The target is Maturase K from Rotaria, possibly a single domain of it.

Target sequence: MDERSFEHEFFLRIAQSFPLMEKLKVVNETPQKNKLCSESKHDNRDLSIIKYPHLNDLILYEVHDDYIEQFLVDTKMCVSNHVNLSIEYEPLRRVTHNFTRNVTRSSCTKLNSLYLNGKRRASKLVKTYFPHTKIL

Starting binder sequence: MRRRYIVEIEFRIGGRDPEIELEGLRFEIELSEEEARRARRLSERVEREPGSSVLEEALEILEAFGYDMSPLRPQIERSPDLEIEAFRFKERE

The predicted pose of the binder on its target:
Amino acid sequence: MDERSFEHEFFLRIAQSFPLMEKLKVVNETPQKNKLCSESKHDNRDLSIIKYPHLNDLILYEVHDDYIEQFLVDTKMCVSNHVNLSIEYEPLRRVTHNFTRNVTRSSCTKLNSLYLNGKRRASKLVKTYFPHTKIL
Amino acid sequence: MRRRYIVEIEFRIGGRDPEIELEGLRFEIELSEEEARRARRLSERVEREPGSSVLEEALEILEAFGYDMSPLRPQIERSPDLEIEAFRFKERE
Repeated sequence: MDERSFEHEFFLRIAQSFPLMEKLKVVNETPQKNKLCSESKHDNRDLSIIKYPHLNDLILYEVHDDYIEQFLVDTKMCVSNHVNLSIEYEPLRRVTHNFTRNVTRSSCTKLNSLYLNGKRRASKLVKTYFPHTKIL
Repeated sequence: MRRRYIVEIEFRIGGRDPEIELEGLRFEIELSEEEARRARRLSERVEREPGSSVLEEALEILEAFGYDMSPLRPQIERSPDLEIEAFRFKERE
């Protein structure tokens, strides 16, 4: 209750509590405590992959990079192809490793639309990384 | 006579920073005139007093109207910071 970070389990509880949720906005600059469990292939314990089956709009506003990882890394979250993402450019660039990272690519290729705050024009690299996405 | 309504509910967890805002508990429901009056009174109350003070009443009303709140109840009991921020209610035409 007095913890400031939203961990993976918290987002799983959101999915269970609000299965019909259509819009989710997250504000949290506090790093997650458990960062190691998501990218390891030799993991001793599997994480549940979270699904928000009715989610249309995802807004990540003033978030630590860990929350971008939470939603875009395909071992943590299964992103539907109807999702519209609103996000700041520079944090997205960092988490995707300048739009080359593979574990975030699956989610990024599925997005319906992408609003990039803090960037006036999408580069060719961005358009290649989000090939099916309307970039706003 | 029963009429169709669109119901929208917004929740907030946390408050300032950190914060989760949830929208789109949106559904159509058929209500009698009396049920519609109950829902309208709840909507007006939430506008005056958003937060946790009306959360349990909102849940009871939705269940009485036949909306399945069972996925939400266990998590609500574990999350005392959950607040209802809007309960919107409009006749579908």

Nothing here has been tested at the bench; all structures and effects on binding are computed predictions.

## Variant 1: L25H, Q75L

The starting binder is the first reference, the design to beat. Its Leu25, in strand 3, makes no steady target contact, while Gln75, in helix 3, rests against the target's Ser17. Predicted engagement of the target by the L25H/Q75L variant wanes sharply. No reliable bound arrangement emerges, so there are no contacts to explain the loss.

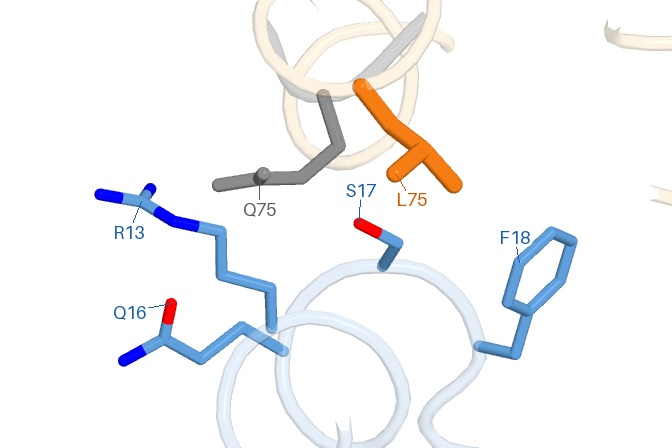
Q75L beside target Arg13, Gln16, Ser17 and Phe18, with the old side chain gray, the new one orange and the target blue. Throughout, dashed lines are the polar contacts of just the one model drawn; only those that persist from model to model count as bonds in the text.

## Variant 2: I20V, L22I, Q75L

In binder strand 2, Ile20 touches target Phe6, Phe10, Leu24 and Val26, and Leu22 touches Phe18 and Met21; Gln75 meets Ser17. With I20V, L22I and Q75L in place, the binder is predicted to outbind the reference by far, and becomes the new reference.

Val20 keeps Phe6 and Phe10, Ile22 adds Ile14, and Leu75 reaches Arg13 and Phe18 as well as Ser17. Binder Pro71 gains a backbone hydrogen bond to Ser17. Better burial of the target's nonpolar helix face is a plausible cause, though the substitutions share the credit.

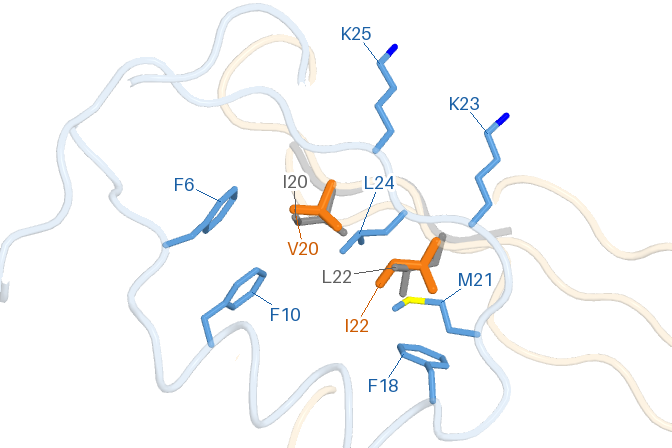
I20V and L22I among target Phe6, Phe10, Phe18, Met21 and Leu24.

## Variant 3: R16F, G24N, L25F

Binder loop residue Arg16 grazes target Val27, Gly24 skims Phe18, Leu20 and Met21, and Leu25 now leans on Phe18. The R16F/G24N/L25F variant is set against the reference, and its predicted binding is far inferior.

Phe16 finds no steady partner, Asn24 adds nothing, and Phe25 loses Phe18. Glycine may also permit a turn that other residues strain.

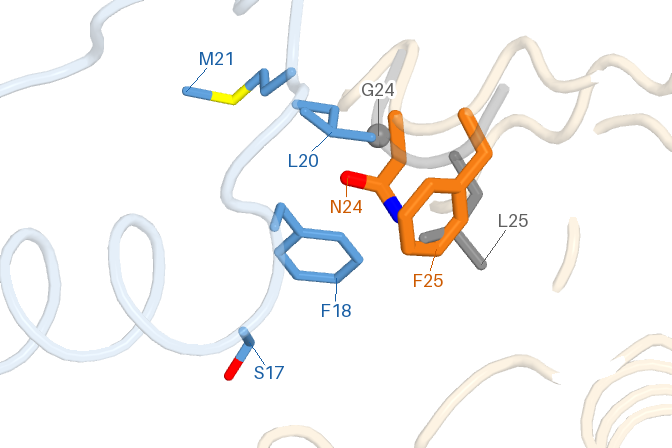
G24N and L25F near target Ser17, Phe18, Leu20 and Met21.

## Variant 4: P18A, G24Q, P71Q

Binder Pro18 nestles against target Arg4, Phe6 and Asn28, Gly24 lies near Leu20 and Met21, and Pro71 bonds to Ser17. P18A, G24Q and P71Q on the target: a large predicted impairment.

Ala18 retains only Phe6, Gln24 makes glancing contacts, and the bond from position 71 disappears. Replacing prolines and glycine may disturb backbone shape as well as packing.

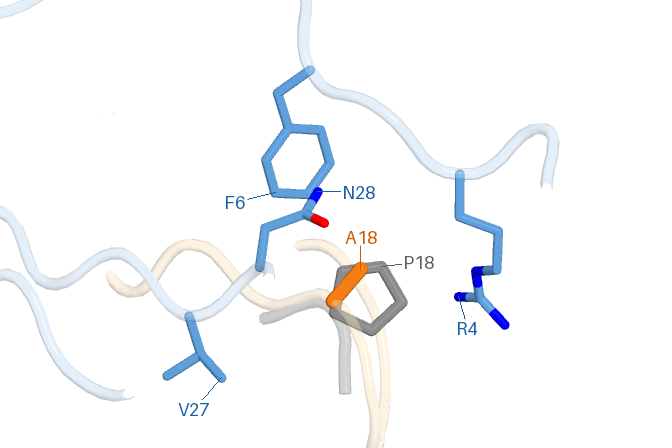
P18A beside target Arg4, Phe6, Val27 and Asn28.

## Variant 5: L75E, R78W

Binder Leu75 covers target Arg13, Ser17 and Phe18, while Arg78 lies against the like-charged Arg13. Modelled engagement by the L75E/R78W variant falls steeply.

Trp78 rests on Arg13. Glu75 hydrogen-bonds to Ser17 but gives up Arg13 and Phe18, and binder Pro71 loses its bond. A carboxylate probably fits poorly here because burying it means stripping away its water.

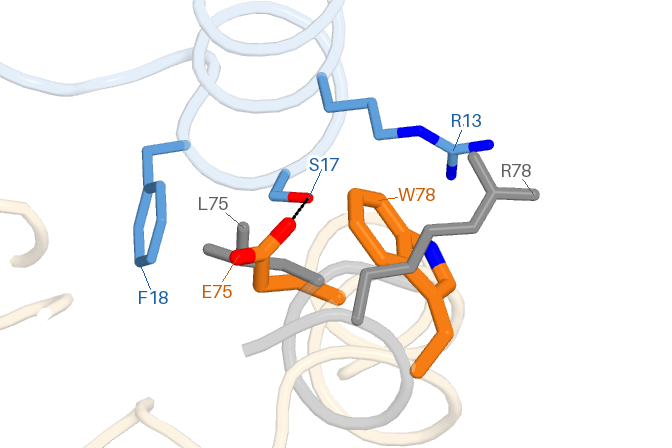
L75E and R78W facing target Arg13, Ser17 and Phe18.

## Variant 6: P18H, E19F, L75F

Binder Pro18 touches target Arg4, Phe6 and Asn28, Glu19 pairs backbones with Val27, and Leu75 covers Arg13, Ser17 and Phe18. With P18H, E19F and L75F in place, the binder is expected to roughly match the reference, which stays.

His18 loses Phe6 while Phe75 adds Ile14, changes that may offset each other. Phe19 keeps the Val27 pairing, which uses main-chain atoms.

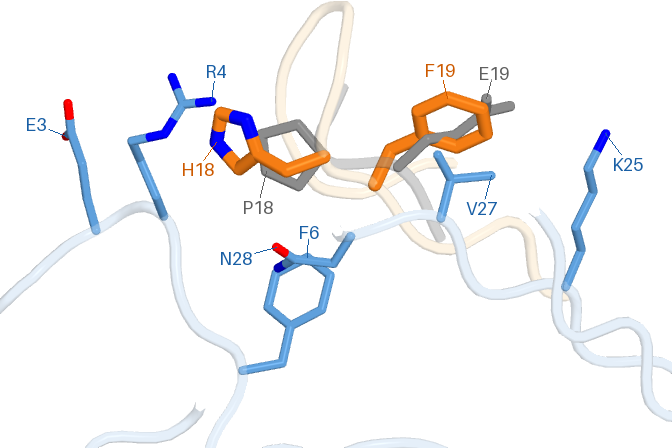
P18H and E19F near target Arg4, Phe6, Lys25, Val27 and Asn28.

## Variant 7: L72Y, P74Y, R78N

Along binder helix 3, Leu72 contacts target Ser17 and Phe18, Pro74 brushes Arg13, and Arg78 presses against it. Set against the reference, the L72Y/P74Y/R78N variant shows inferior computed binding.

Tyr72 keeps its partners, Tyr74 hydrogen-bonds to Arg13, and Asn78 scarcely reaches it. Elsewhere, new salt bridges form, but binder Pro18 loses Phe6 and Asn28. The larger rings may shift the whole binder, trading away useful packing.

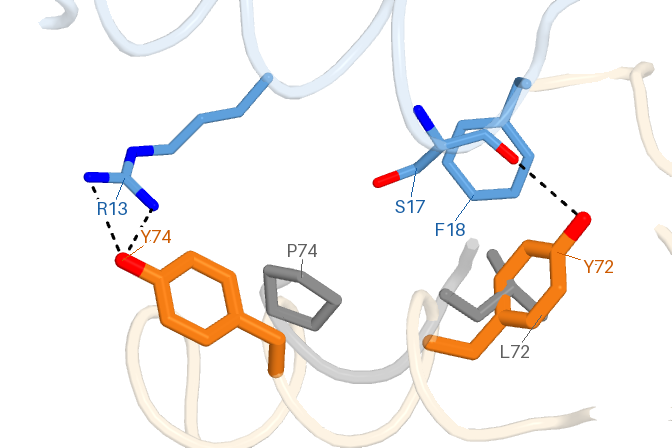
L72Y and P74Y beside target Arg13, Ser17 and Phe18.

## Variant 8: L25H, R78E

Binder Leu25 touches target Phe18, and Arg78 still faces the positive Arg13. L25H and R78E on the target: a predicted improvement, and this variant becomes the reference.

His25 keeps Phe18, and Glu78 forms a salt bridge with Arg13. Binder Pro74 settles onto Arg13, Leu75 reaches Phe10, and Arg26 pairs with target Glu22. Turning repulsion into attraction is the likeliest explanation, though R78E is not tested alone. L25H and Q75L, unfavorable together in variant 1, now coexist: context matters.

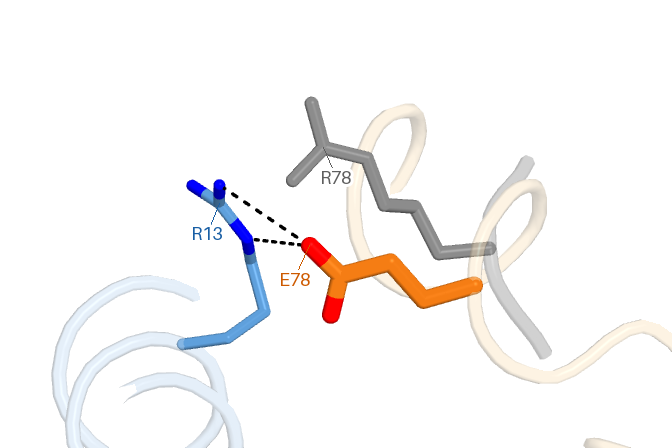
R78E opposite target Arg13.

## Variant 9: E21R, H25D

Binder Glu21 pairs backbones with target Lys25 and lies along its side chain; His25 touches Phe18. Predicted engagement by the E21R/H25D variant wanes.

Arg21 keeps only the backbone pairing, and Asp25 nearly loses Phe18. A positive charge beside lysine and a short acid beside an aromatic ring are both plausible costs.

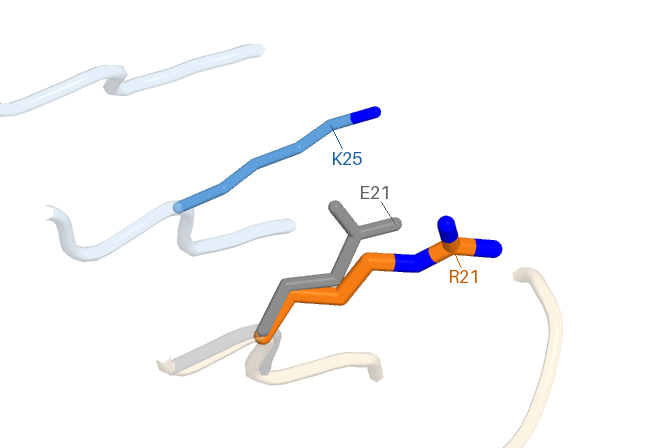
E21R next to target Lys25.

## Variant 10: D17R, L75F

Binder loop residue Asp17 touches target Val27, near the acidic Glu29 and Glu62. Leu75 now sits among Phe10, Arg13, Ile14 and Phe18. With D17R and L75F in place, the binder is predicted to underperform the reference.

Arg17 gains a salt bridge with Glu62, but Phe75 loses Ile14 and binder Pro74 leaves Arg13. The ring, tolerated in variant 6, may fit this reference less well.

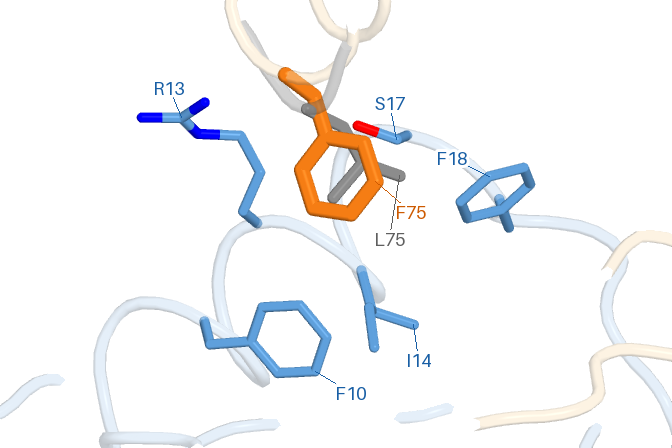
L75F among target Phe10, Arg13, Ile14, Ser17 and Phe18.

## Variant 11: P18L, V20I

Binder Pro18 contacts target Arg4, Phe6 and Asn28, and Val20 contacts Phe6 and Phe10. Compared with the reference, the P18L/V20I variant is inferior in modelled binding.

Leu18 keeps proline's partners and Ile20 adds Leu24 and Val26, so their contacts do not explain the decline. Binder Asp17 leaves Val27, hinting at a rearranged loop.

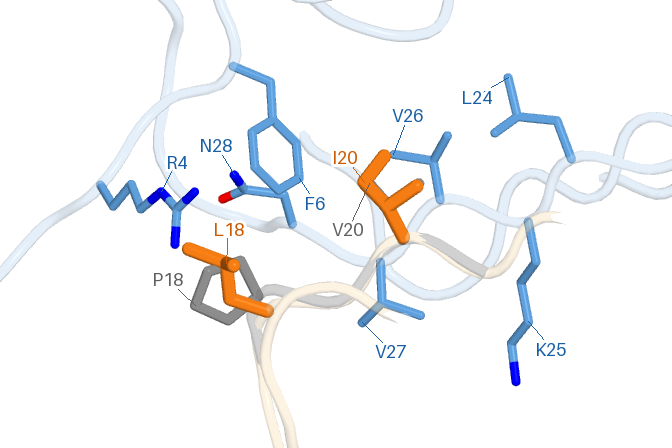
V20I and P18L near target Arg4, Phe6, Leu24, Val26 and Asn28.

## Variant 12: R26K, P74F

Binder Arg26 forms a salt bridge with target Glu22, and Pro74 rests on Arg13. R26K and P74F on the target: probably a wash, by prediction, so the reference stands.

Lys26 only skims Glu22, while Phe74 maintains contact with Arg13. That salt bridge seems dispensable, unless the new ring compensates.

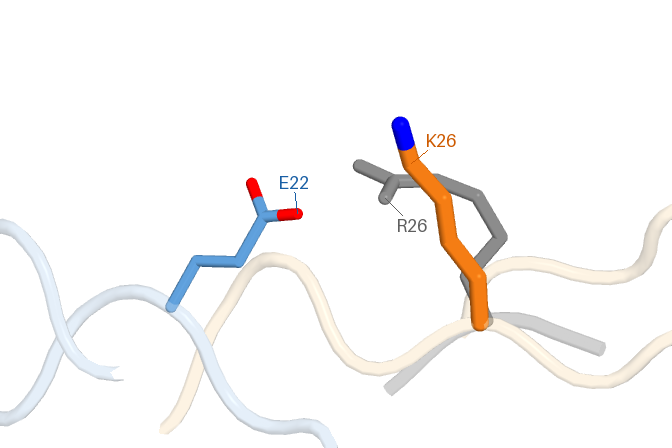
R26K near target Glu22.

## Variant 13: D17R, S79Q

Binder Asp17 touches target Val27 near Glu29 and Glu62, and Ser79, in a loop, hydrogen-bonds to Arg4. Computed engagement by the D17R/S79Q variant persists essentially unchanged, and neither substitution is kept.

Arg17 bridges both glutamates but leaves Val27. Gln79 keeps Arg4 and gains Phe10, which binder Leu75 loses. Unlike the reversal at 78, this one accompanies no gain, perhaps because water screens these loop charges.

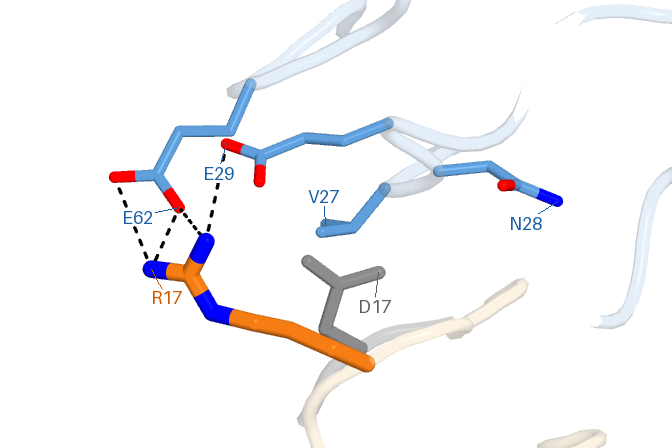
D17R near target Val27, Asn28, Glu29 and Glu62.

## Variant 14: H25L, L75Q

Binder His25 and Leu75 both touch target Phe18, and Leu75 also meets Phe10, Arg13 and Ile14. With H25L and L75Q in place, the binder is expected to fall far short of the reference.

The model cannot place it dependably. Since Leu25 served in an earlier reference, suspicion falls on the polar Gln75 facing a largely nonpolar patch.

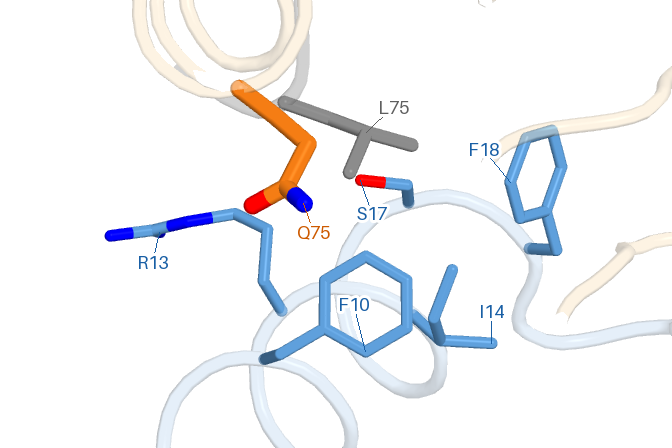
L75Q, with the variant laid onto the earlier design's pose, near target Phe10, Arg13, Ile14 and Phe18.

## Variant 15: E21Y, G24F

Binder Glu21 runs alongside target Lys25, and Gly24 lightly contacts Leu20, Met21 and Glu22. The E21Y/G24F variant is set against the reference, and its predicted binding is inferior.

Tyr21 preserves the Lys25 contacts, Phe24 finds no firm seat, and binder Leu75 loses Phe10. Every variant replacing Gly24 fares worse, suggesting a backbone role, though other substitutions always accompany it.

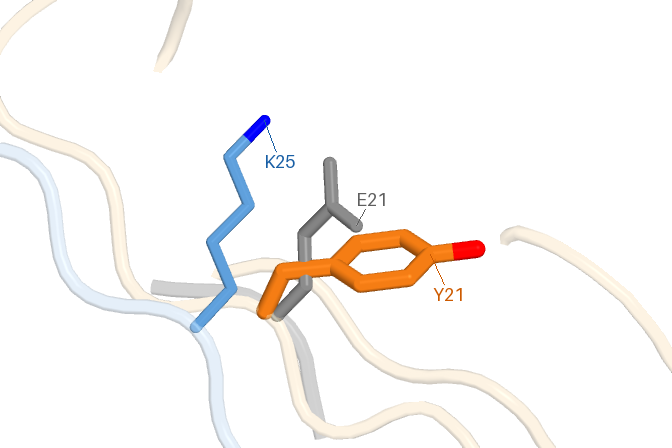
E21Y beside target Lys25.

## Variant 16: H25M, L75Y, E78Y

Binder His25 touches target Phe18, Leu75 spans Phe10, Arg13, Ile14 and Phe18, and Glu78 bridges to Arg13. H25M, L75Y and E78Y on the target: a severe predicted impairment.

Met25 adds Met21, but Tyr75 loses Ile14 and Phe18, and Tyr78 forfeits the salt bridge. Binder Pro71 and Pro74 also lose their partners, suggesting that helix 3 is displaced.

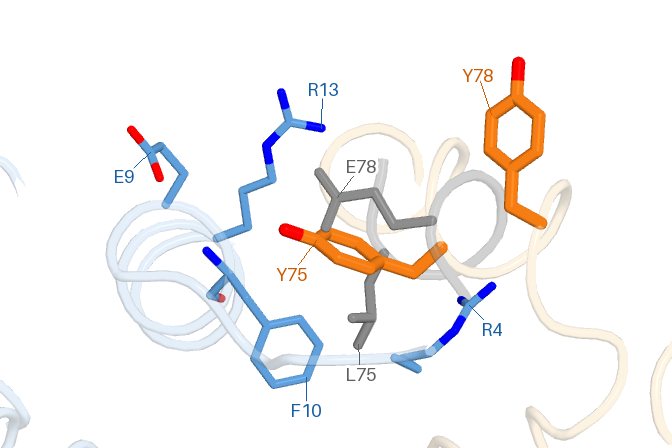
L75Y and E78Y, with the old binder laid onto the new pose, near target Arg4, Glu9, Phe10 and Arg13.

## Variant 17: P18W, V20D

Binder Pro18 and Val20 share target Phe6; Pro18 also meets Arg4 and Asn28, and Val20 meets Phe10. Predicted engagement by the P18W/V20D variant drops drastically.

No trustworthy complex emerges. Asp20 would put a charge against aromatic rings, and Trp18 may crowd the loop; either could be responsible.

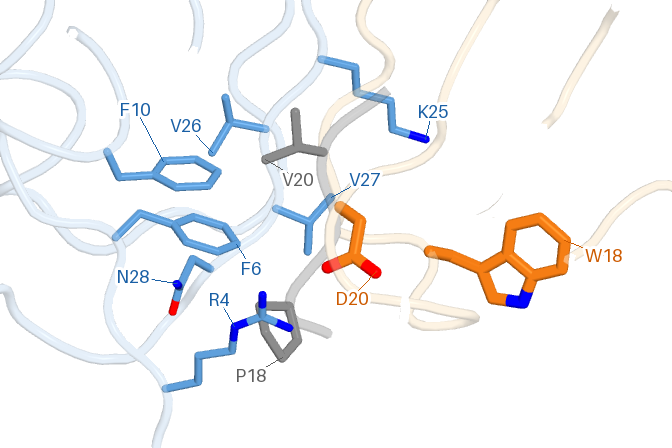
P18W and V20D, with the variant laid onto the earlier design's pose, near target Arg4, Phe6, Phe10 and Asn28.

## Variant 18: V20I, E21N

Binder Val20 touches target Phe6 and Phe10, and Glu21 lies along Lys25. With V20I and E21N in place, the binder is predicted to about match the reference, which is retained.

Ile20 adds Val26, and Asn21 keeps only the backbone pairing. Isoleucine thus seems acceptable at 20, pointing toward P18L as the liability in variant 11.

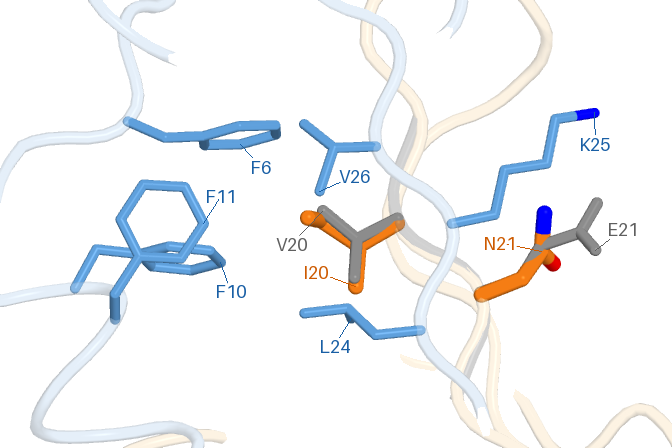
V20I and E21N near target Phe6, Phe10, Leu24, Lys25 and Val26.

## Variant 19: D17E, L72R

Binder Asp17 touches target Val27 near Glu29 and Glu62, and Leu72 contacts Ser17 and Phe18. Against the reference, the D17E/L72R variant shows inferior computed binding.

Glu17 remains near both acids. Arg72 hydrogen-bonds to the Ser17 backbone but abandons Phe18, and binder Pro71 loses its bond. Reduced nonpolar cover of Phe18 may be the cost.

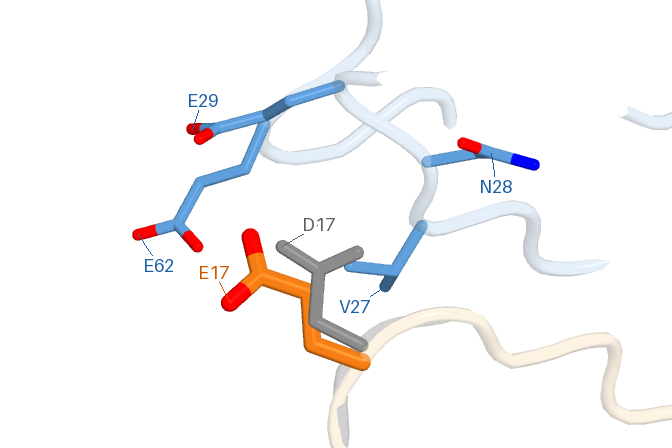
D17E near target Val27, Asn28, Glu29 and Glu62.

## What the predictions favor

The best design is variant 8, carrying I20V, L22I, L25H, Q75L and R78E. It is predicted to bind far better than the starting binder, with a confidently modelled interface.

Final sequence: MRRRYIVEIEFRIGGRDPEVEIEGHRFEIELSEEEARRARRLSERVEREPGSSVLEEALEILEAFGYDMSPLRPLIEESPDLEIEAFRFKERE

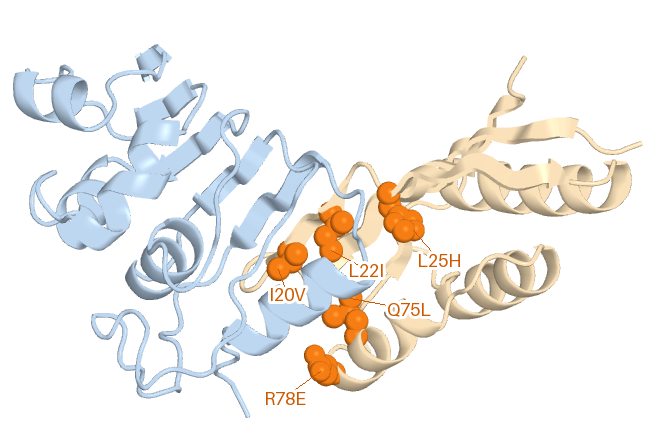
The whole final complex, target pale blue and binder pale orange, with side chains that differ from the start as orange spheres.

The predictions favor a binder that pairs with the target's strand while covering the neighboring nonpolar surface. Binder positions 19, 21 and 23 supply backbone hydrogen bonds from target Glu22 to Val27. Between them, valine or isoleucine at 20 meets Phe6 and Phe10, and isoleucine at 22 meets Phe18 and Met21. Binder Phe11, His25, Leu72 and Leu75 surround target Phe18, with Leu75 also reaching Phe10 and Ile14. Glutamate at 78 complements target Arg13, whereas charge reversal at 17 brings no evident benefit.

Pro18, Gly24 and Pro71 are safest retained. The predictions discourage polar or charged residues at 20, 72 and 75, an acid at 25, and several bulky rings added together on helix 3. Because every variant combines substitutions, these preferences remain inferences.